# Substitutions in a minibinder against a Flammeovirga flavin reductase-like protein

The target is a flavin reductase-like domain-containing protein from Flammeovirga, and the sequence used may be one domain of it.

Target sequence: MDKQLFKEAMRHLAATVNVISTDGEAGRNGITATAVTSLSDTPPSLLVSVNKNGEFHDQVLKNKKFSVHILREDMSEISNCFAGYKGLQGEEKFQLGSWEFSEENRILENALTNIECELQEAYDGFTHSIFIGSITSIKNTENQNDKPLLYSQGQYTTIQT

Starting binder, 79 residues: SREEFIEEALKEVIKYAKESIKRNPGISLNLLYENALAFLHDYASQYDDSEKGLASFMKSFNKKYPEEEFREILRKLKQ

The predicted pose of the binder on its target:
């Protein structure tokens, strides 16, 4: 399989852009991810694909929880920060954006939604693990601009309404 | 060399930015800049996809072309 052909095909897969975060005894961290999808509503659940390289993957395994922050169209800077493109690492990345942390919640102010998950399973997916999260809280933002940040064809974009 | 690679990356991101402007002439400078950063990272990953190597590249690029200088380069392309 030609790796370039694979990459070209995946660029057609328009995806919402998310930050996935965790904190706990293994520390606070987050990453940008597009591989997030709903799984079931019985119980409410989702999955996320996380690269095994880097500290974030192991921190989720140890903390046993993570949050999904669905980004609004104007959050490409936050996306690049948590993707590692702005020179910040680990907890430093939370300097961008307005974050609130409590024992139960990690909240990005003005994200389209903030979803809290307990880690239920981690499946091997080659270079990645597939994390199954059971949802314990959903906090939607009360904002009339509900346009998501998307990544498609090698660029940030959004829906046209 | 590292310097030669940074200059080649700059040429490639300028080429990318020109095509991006052509597809969307109204693109904001802020969005163009953020897209250019994502492009640079993806470009570098073709040569070294380690987290450490990519972080080192992005840091080196930013040192030579700080944000305000890079934004000015992109701004001139929109003119």
């Amino acid at each position: 399989m030609d790796k370039q052909l694979f990459k070209e095909a995946m660029r057609h897969l328009a995806a919402t852009v998310n930050v996935i975060s965790t904190d706990g005894e293994a520390g606070r961290n987050g990453i940008t991810a597009t591989a997030v999808t709903s799984l079931s509503d019985t119980p409410p659940s989702l999955l996320v694909s996380v690269n095994k390289n880097g500290e974030f993957h192991d921190q989720v395994l140890k903390n046993k929880k993570f949050s999904v922050h669905i980004l609004r169209e104007d959050m490409s800077e936050i996306s690049n920060c948590f993707a590692g493109y702005k020179g910040l690492q680990g907890e430093e990345k939370f300097q961008l954006g307005s974050w609130e942390f409590s024992e139960e919640n990690r909240i990005l102010e003005n994200a389209l939604t903030n979803i809290e998950c307990e880690l239920q399973e981690a499946y091997d997916g080659f270079t990645h693990s597939i994390f199954i999260g059971s949802i314990t809280s959903i906090k939607n933002t009360e904002n009339q601009n509900d346009k998501p940040l998307l990544y498609s064809q090698g660029q940030y974009t959004t829906i046209q309404t | 060399s590292r310097e030669e690679f940074i200059e080649e990356a700059l040429k490639e991101v300028i080429k990318y930015a020109k095509e991006s402007i052509k597809r969307n002439p109204g693109i904001s400078l802020n969005l163009l800049y953020e897209n250019a950063l994502a492009f640079l990272h993806d470009y570098a990953s073709q040569y070294d996809d380690s987290e450490k190597g990519l972080a080192s590249f992005m840091k080196s690029f930013n040192k030579k072309y700080p944000e305000e200088e890079f934004r000015e380069i992109l701004r001139k392309l929109k003119q």

The target site comprises helical residues (K3, Q4, K7, R11, S76, E77, N80), strand residues (Y151, Q155, Y156) and loop residues (G84–G87, G154). All structures and changes in binding described here are computed, not measured. In each round a script alters the incumbent, the best binder so far, and the variant is compared with it.

## Helix 3 and the target's G84–G87 loop

Round 1 makes N62L in binder helix 3, where the asparagine has no lasting target contact. The predicted verdict is an impaired binder. L62 packs against target K86, and binder K59 against target G87, so added contact alone does not ensure a gain. These contacts leave the decline unexplained.

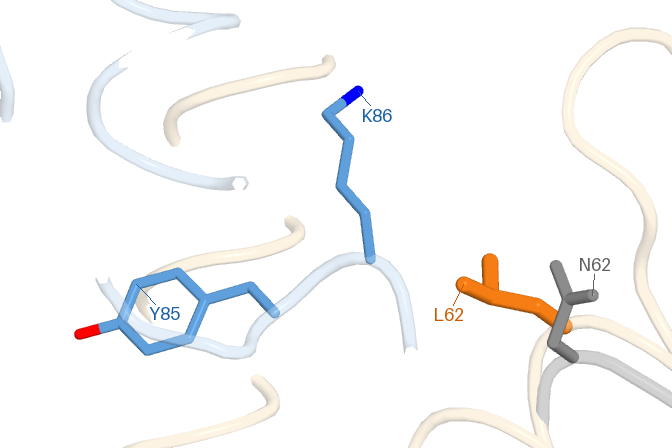
N62L near target Y85 and K86, with the old side chain gray, the new one orange and target residues blue. In every panel, a dashed line is a polar contact in that particular model; a bond that most other predictions lack is treated as absent in the text.

Round 2 pairs D42E in helix 2 with M58R in helix 3. D42 forms a salt bridge with target R11, and M58 rests on target Y85. The pair is predicted to enhance affinity and becomes the incumbent. E42 lacks the salt bridge and only grazes target K7, while R58 lies against target G87. Arginine's reach may suit this loop, but the two effects cannot be separated.

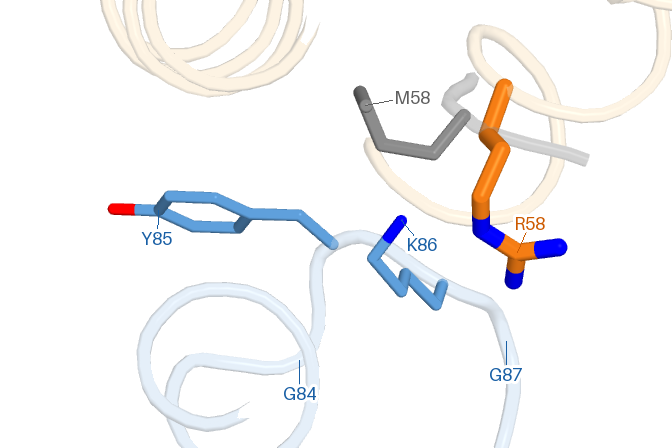
M58R beside target G84, Y85, K86 and G87.

## Helix 2 and the target's S76–N80 segment

Round 3 combines E34R and E42T, both in helix 2. Binder E34 packs against target S76 and E77, despite sharing the latter's charge, hydrogen-bonds to target N80 through backbone and side chain, and forms a salt bridge with target K86. Binder E42 brushes target K7. By the model's reckoning, the variant binds far more weakly. Its placement is too uncertain to assign contacts, and either substitution could be responsible.

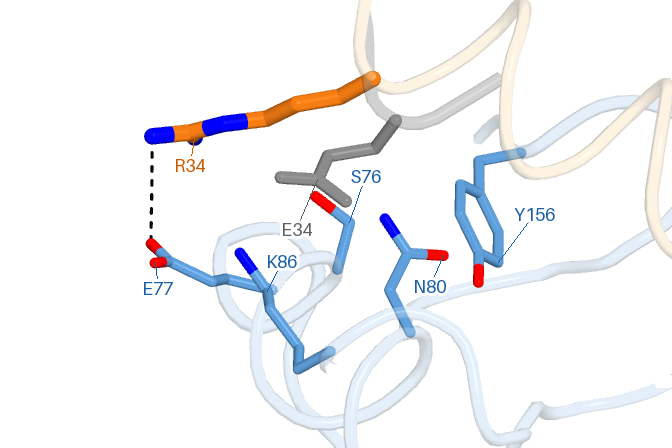
E34R with target S76, E77, N80, K86 and Y156.

Round 4 makes E34R alone, replacing the glutamate that links target N80 and K86. The predicted verdict is a severely impaired binder, again without a reliable pose, so this substitution suffices for a large loss. Arginine might seem to complement target E77, but it probably trades attraction to target K86 for repulsion.

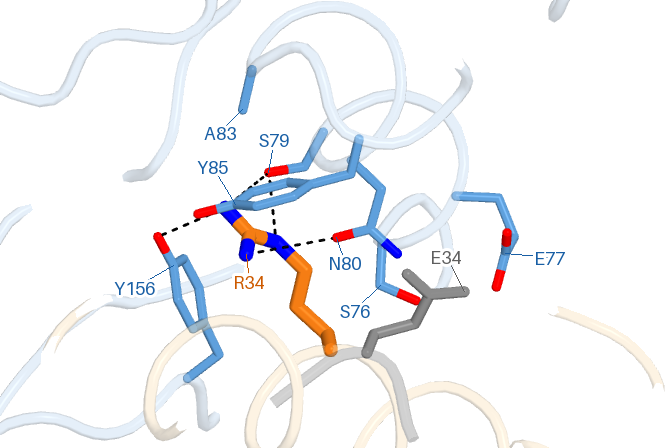
E34R with target S76, E77, S79, N80, A83, Y85 and Y156.

Round 5 joins R23S in helix 1 to E34A. Binder R23 skims target Q153 and Q155, and E34 holds its polar network. The pair is classed as strongly affinity-reducing in the prediction. S23 loses contact, and A34 packs only on target Y156. Binder Y16 shifts its hydrogen bond from the target G154 backbone to Q155, while binder L37 gains target N80 and Y85. Loss of the glutamate's bonds is the likely cause, though R23S may contribute.

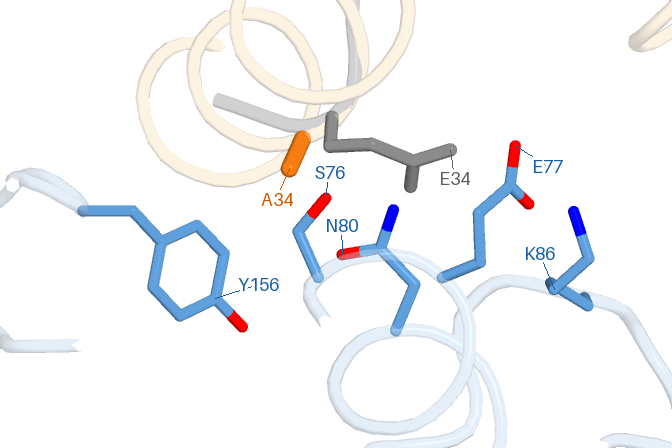
E34A with target S76, E77, N80, K86 and Y156.

## The margins of the interface

Round 6 makes N62D, placing a charge where the asparagine has no steady partner. The model expects weaker binding than the incumbent's. D62 also finds no partner, and binder R58 exchanges its packing on target G87 for a hydrogen bond to the target Y85 backbone. Both replacements at position 62 alter a neighbor's contacts, so the effect may be indirect.

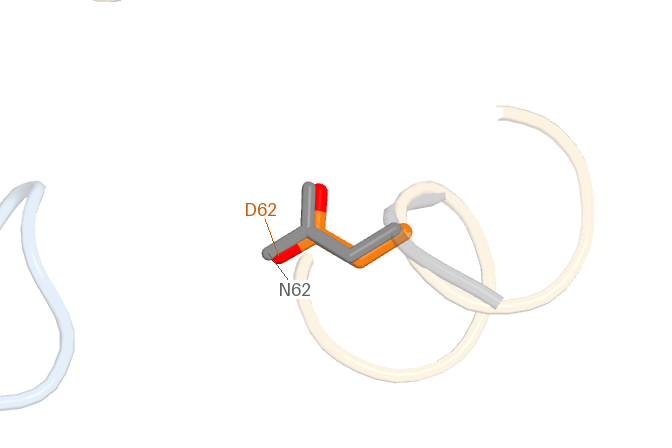
N62D, with no target residue near enough to be drawn.

Round 7 combines R23Q and R58K. Binder R23 lightly meets target Q153 and Q155, and R58 lies on target G87. The predicted result is an impaired binder. Q23 retains a faint contact with target Q155, while K58 settles on target Y85, as the original methionine did. Positive charge alone may not reproduce arginine's fit, although R23Q could also account for the loss.

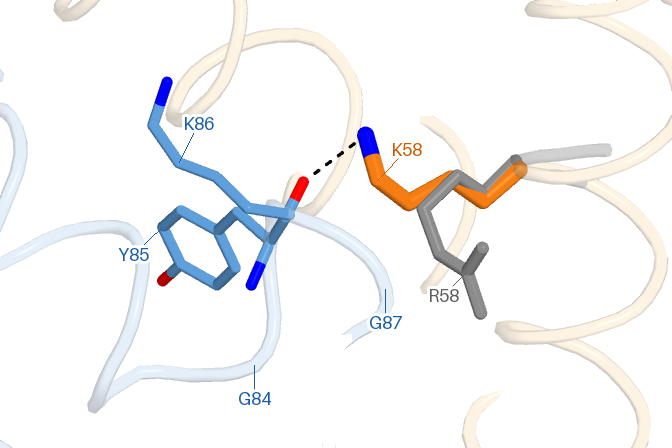
R58K beside target G84, Y85, K86 and G87.

Round 8 makes Q46T in helix 2, where the glutamine grazes target Q4 and K7. The substitution is predicted to be affinity-neutral, and the incumbent stays. T46 keeps a marginal contact with target K7, suggesting that this position contributes little.

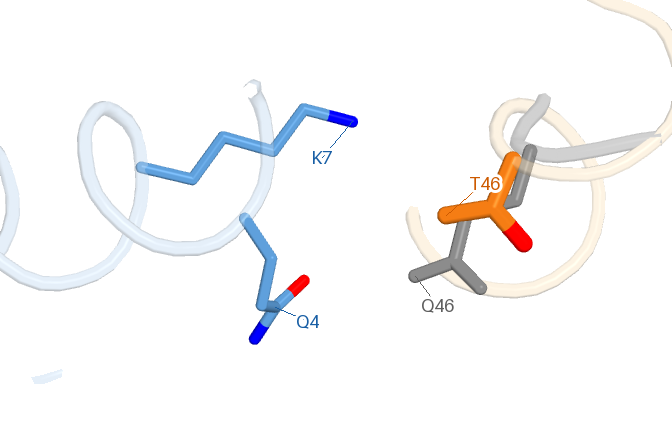
Q46T near target Q4 and K7.

## Along binder helix 2

Round 9 makes E34L, putting a hydrocarbon side chain in place of the glutamate bonded to target N80 and K86. Modelled binding is far weaker, and no dependable pose emerges. Leucine offers bulk but neither charge nor side-chain hydrogen bonds, which this polar patch appears to need.

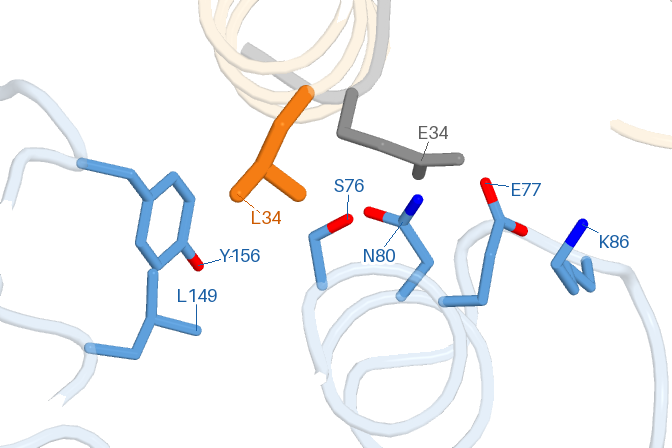
E34L with target S76, E77, N80, K86, L149 and Y156.

Round 10 makes H41F at a histidine that packs on target Y85. The predicted verdict is an improved binder, and it becomes the incumbent. F41 keeps that contact, plausibly because a nonpolar ring suits the tyrosine well. Binder L37 adds packing on target N80 and Y85, while binder A38 loosens from Y85. Binder E42 gains a hydrogen bond to target Y151, and in this design also forms a salt bridge with target R11.

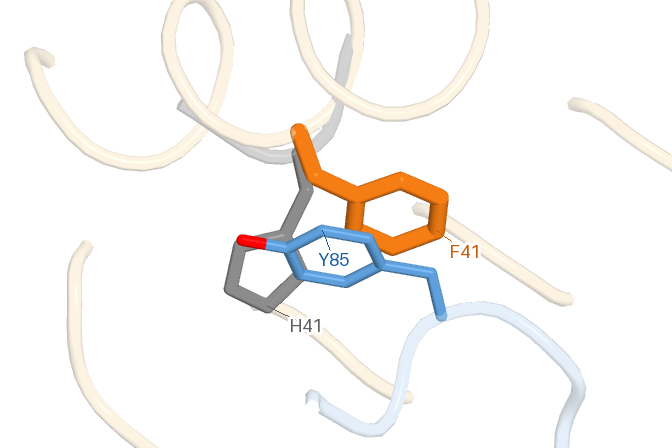
H41F against target Y85.

Round 11 pairs E34Q with A38P. Binder E34 bridges target N80 and K86, and A38 sits in light contact with target N80, Y85, Y151 and Y156. The computed effect is a large reduction in affinity, with no trustworthy pose. Glutamine removes the charge and proline tends to disrupt a helix, so either could be the cause.

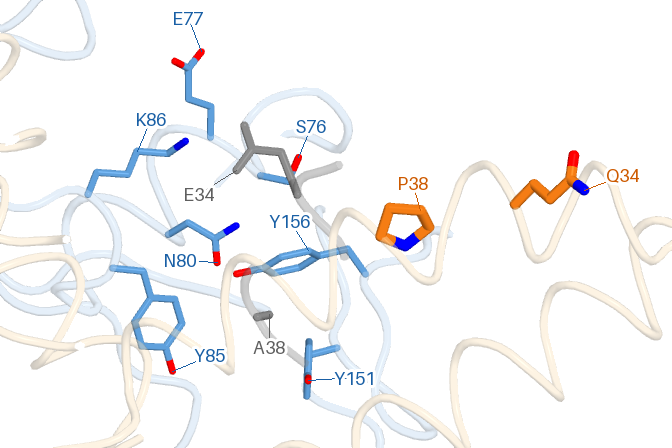
E34Q and A38P, with the variant laid onto the earlier design's pose, near target S76, E77, N80, Y85, K86, Y151 and Y156.

Round 12 makes A36S at a position with no persistent target contact. The model rates the variant about as good a binder as the incumbent, which is retained. S36 likewise stays clear of the target, probably explaining the tolerance. A new hydrogen bond from binder R58 to the target G84 backbone brings no evident benefit.

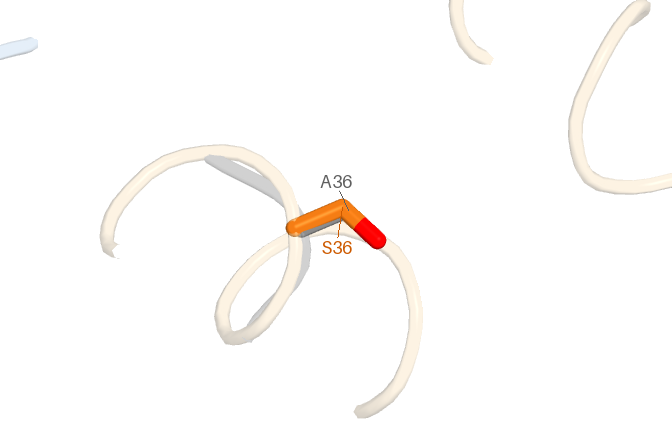
A36S, with no target residue close enough to be shown.

Round 13 combines Y33L and E42V. Binder Y33 brushes target K86, and E42 bonds to target R11 and Y151. The variant is predicted to be an impaired binder. L33 has no stable contact, and V42 only skims target Y85. Valine cannot make either of the glutamate's polar interactions, a plausible explanation, though Y33L is not tested separately.

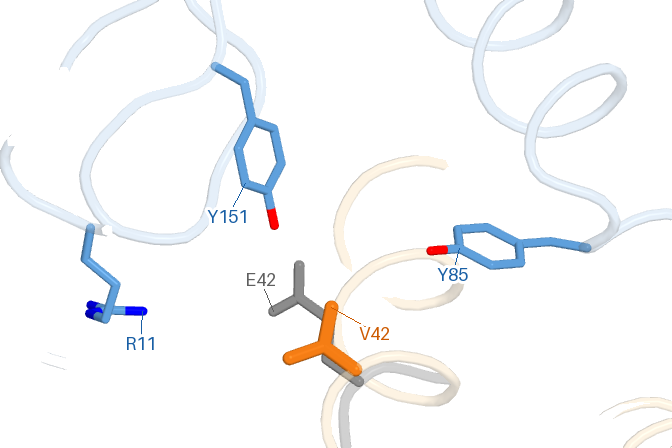
E42V with target R11, Y85 and Y151.

Round 14 makes L31F, where the leucine lightly touches target S76 and Y156. The prediction classes it as affinity-neutral, and it is not carried forward. F31 and binder A38 now both pack on target Y156, but binder N35 loses its packing on target Q155. The gains and the loss may offset each other.

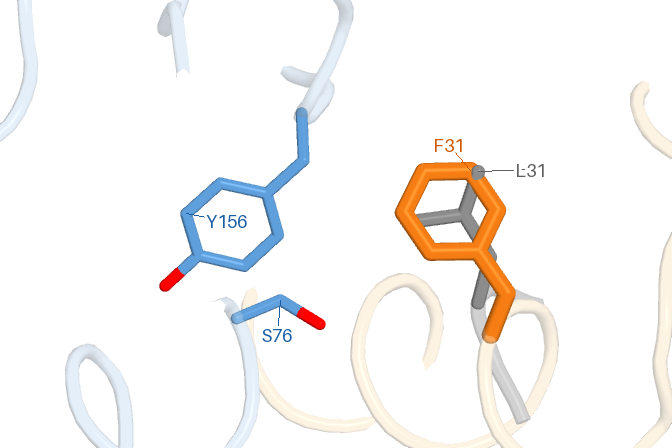
L31F near target S76 and Y156.

## Around target N80, Y85 and K86

Round 15 pairs E34N with K76R in binder helix 4. E34 engages target S76, E77, N80 and K86, whereas binder K76 has no steady target contact. The model expects a weaker binder. Binder R76 remains out of contact. N34 hydrogen-bonds to target S76 and N80 and keeps the packing and backbone bond, but the salt bridge to target K86 is gone, as is binder L37's packing there. The retained bonds may explain why the loss is smaller than in the other position 34 variants so far.

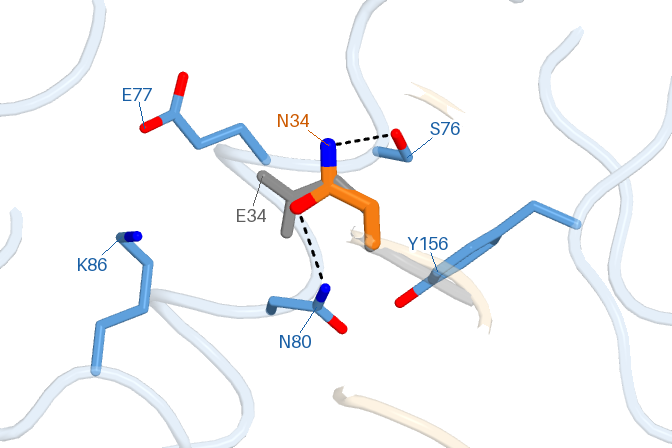
E34N with target S76, E77, N80, K86 and Y156.

Round 16 makes L37K in helix 2, at a leucine nestled against target N80, Y85 and K86. The predicted verdict is a severely impaired binder. K37 only grazes target N80 and Y85. Binder A38 regains target Y85, but binder E42 loses its bond to target Y151. Lysine probably fills the space poorly, and it brings a like charge toward target K86.

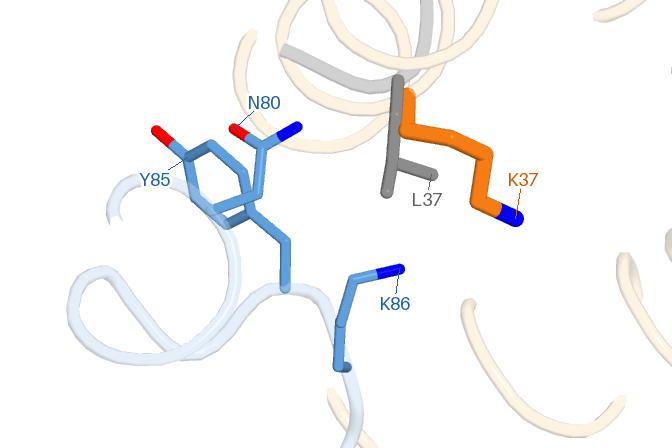
L37K with target N80, Y85 and K86.

Round 17 makes R58T, replacing the arginine that lies on target G87. The substitution is computed to reduce affinity. T58 makes only slight contact with target G84 and Y85. Binder A38 packs on target Y85, while binder L37 slips from target N80 and K86. Threonine seems too short to engage the loop as arginine does.

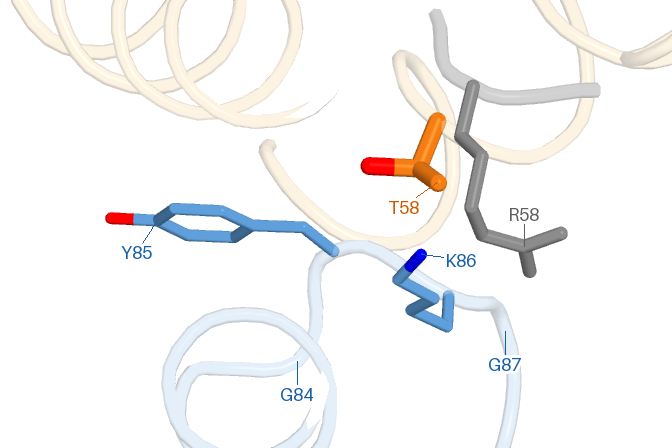
R58T beside target G84, Y85, K86 and G87.

Round 18 makes L37A, shortening the side chain that packs on target N80, Y85 and K86. By the model's reckoning, binding is far weaker. A37 keeps just a trace of contact with target N80, and binder A38's new packing on target Y85 does not compensate. Since alanine adds no charge, lost nonpolar packing is a likely cause common to both position 37 variants.

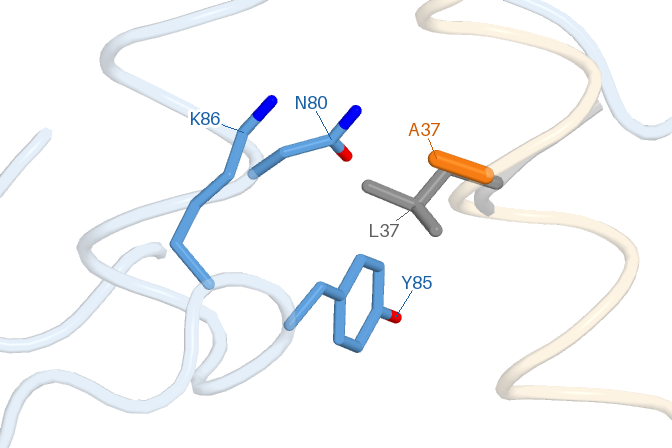
L37A with target N80, Y85 and K86.

Round 19 combines E34F and F41Y. Binder E34 bonds to target N80 and K86, and F41 rests on target Y85. The predicted result is a severely impaired binder that the model cannot place with confidence. Losing the glutamate fits the earlier position 34 results, so little can be concluded about tyrosine at 41.

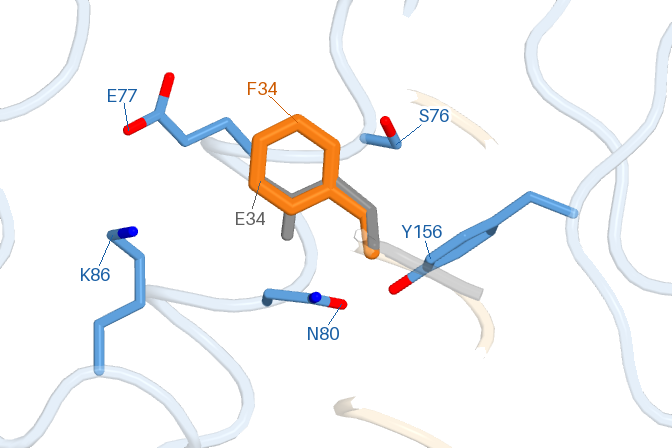
E34F with target S76, E77, N80, K86 and Y156.

## The interface as a whole

The best design overall is that of round 10, carrying D42E, M58R and H41F. Its interface is modelled with confidence, and it is predicted to bind far better than the starting design.

Final binder: SREEFIEEALKEVIKYAKESIKRNPGISLNLLYENALAFLFEYASQYDDSEKGLASFRKSFNKKYPEEEFREILRKLKQ

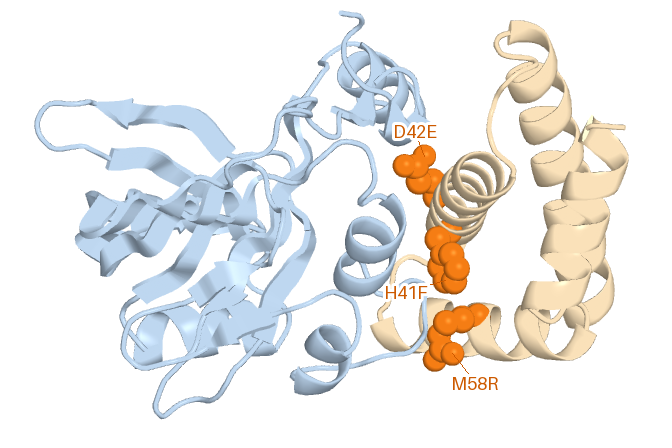
The final complex, with the target pale blue, the binder pale orange and side chains that differ from the start as orange spheres.

The predictions favor an interface carried by binder helix 2. Position 34 calls for glutamate, which bonds to both target N80 and K86, and every variant lacking it fares worse. Position 37 calls for a sizeable nonpolar side chain such as leucine against target N80, Y85 and K86. Phenylalanine is preferred to histidine at 41, on target Y85.

With less certainty, the predictions favor glutamate at binder position 42, facing target R11 and Y151, and arginine at 58, reaching target G87. Binder Y16 and N35 hydrogen-bond to the backbone of target G154 and Y156, respectively, but their importance is untested. Positions 31, 36 and 46 tolerate the substitutions tried.

The changes to avoid are positive or nonpolar side chains at 34, lysine or alanine at 37, threonine at 58, and leucine or aspartate at 62. Extra contacts at the margins bring no predicted gain by themselves.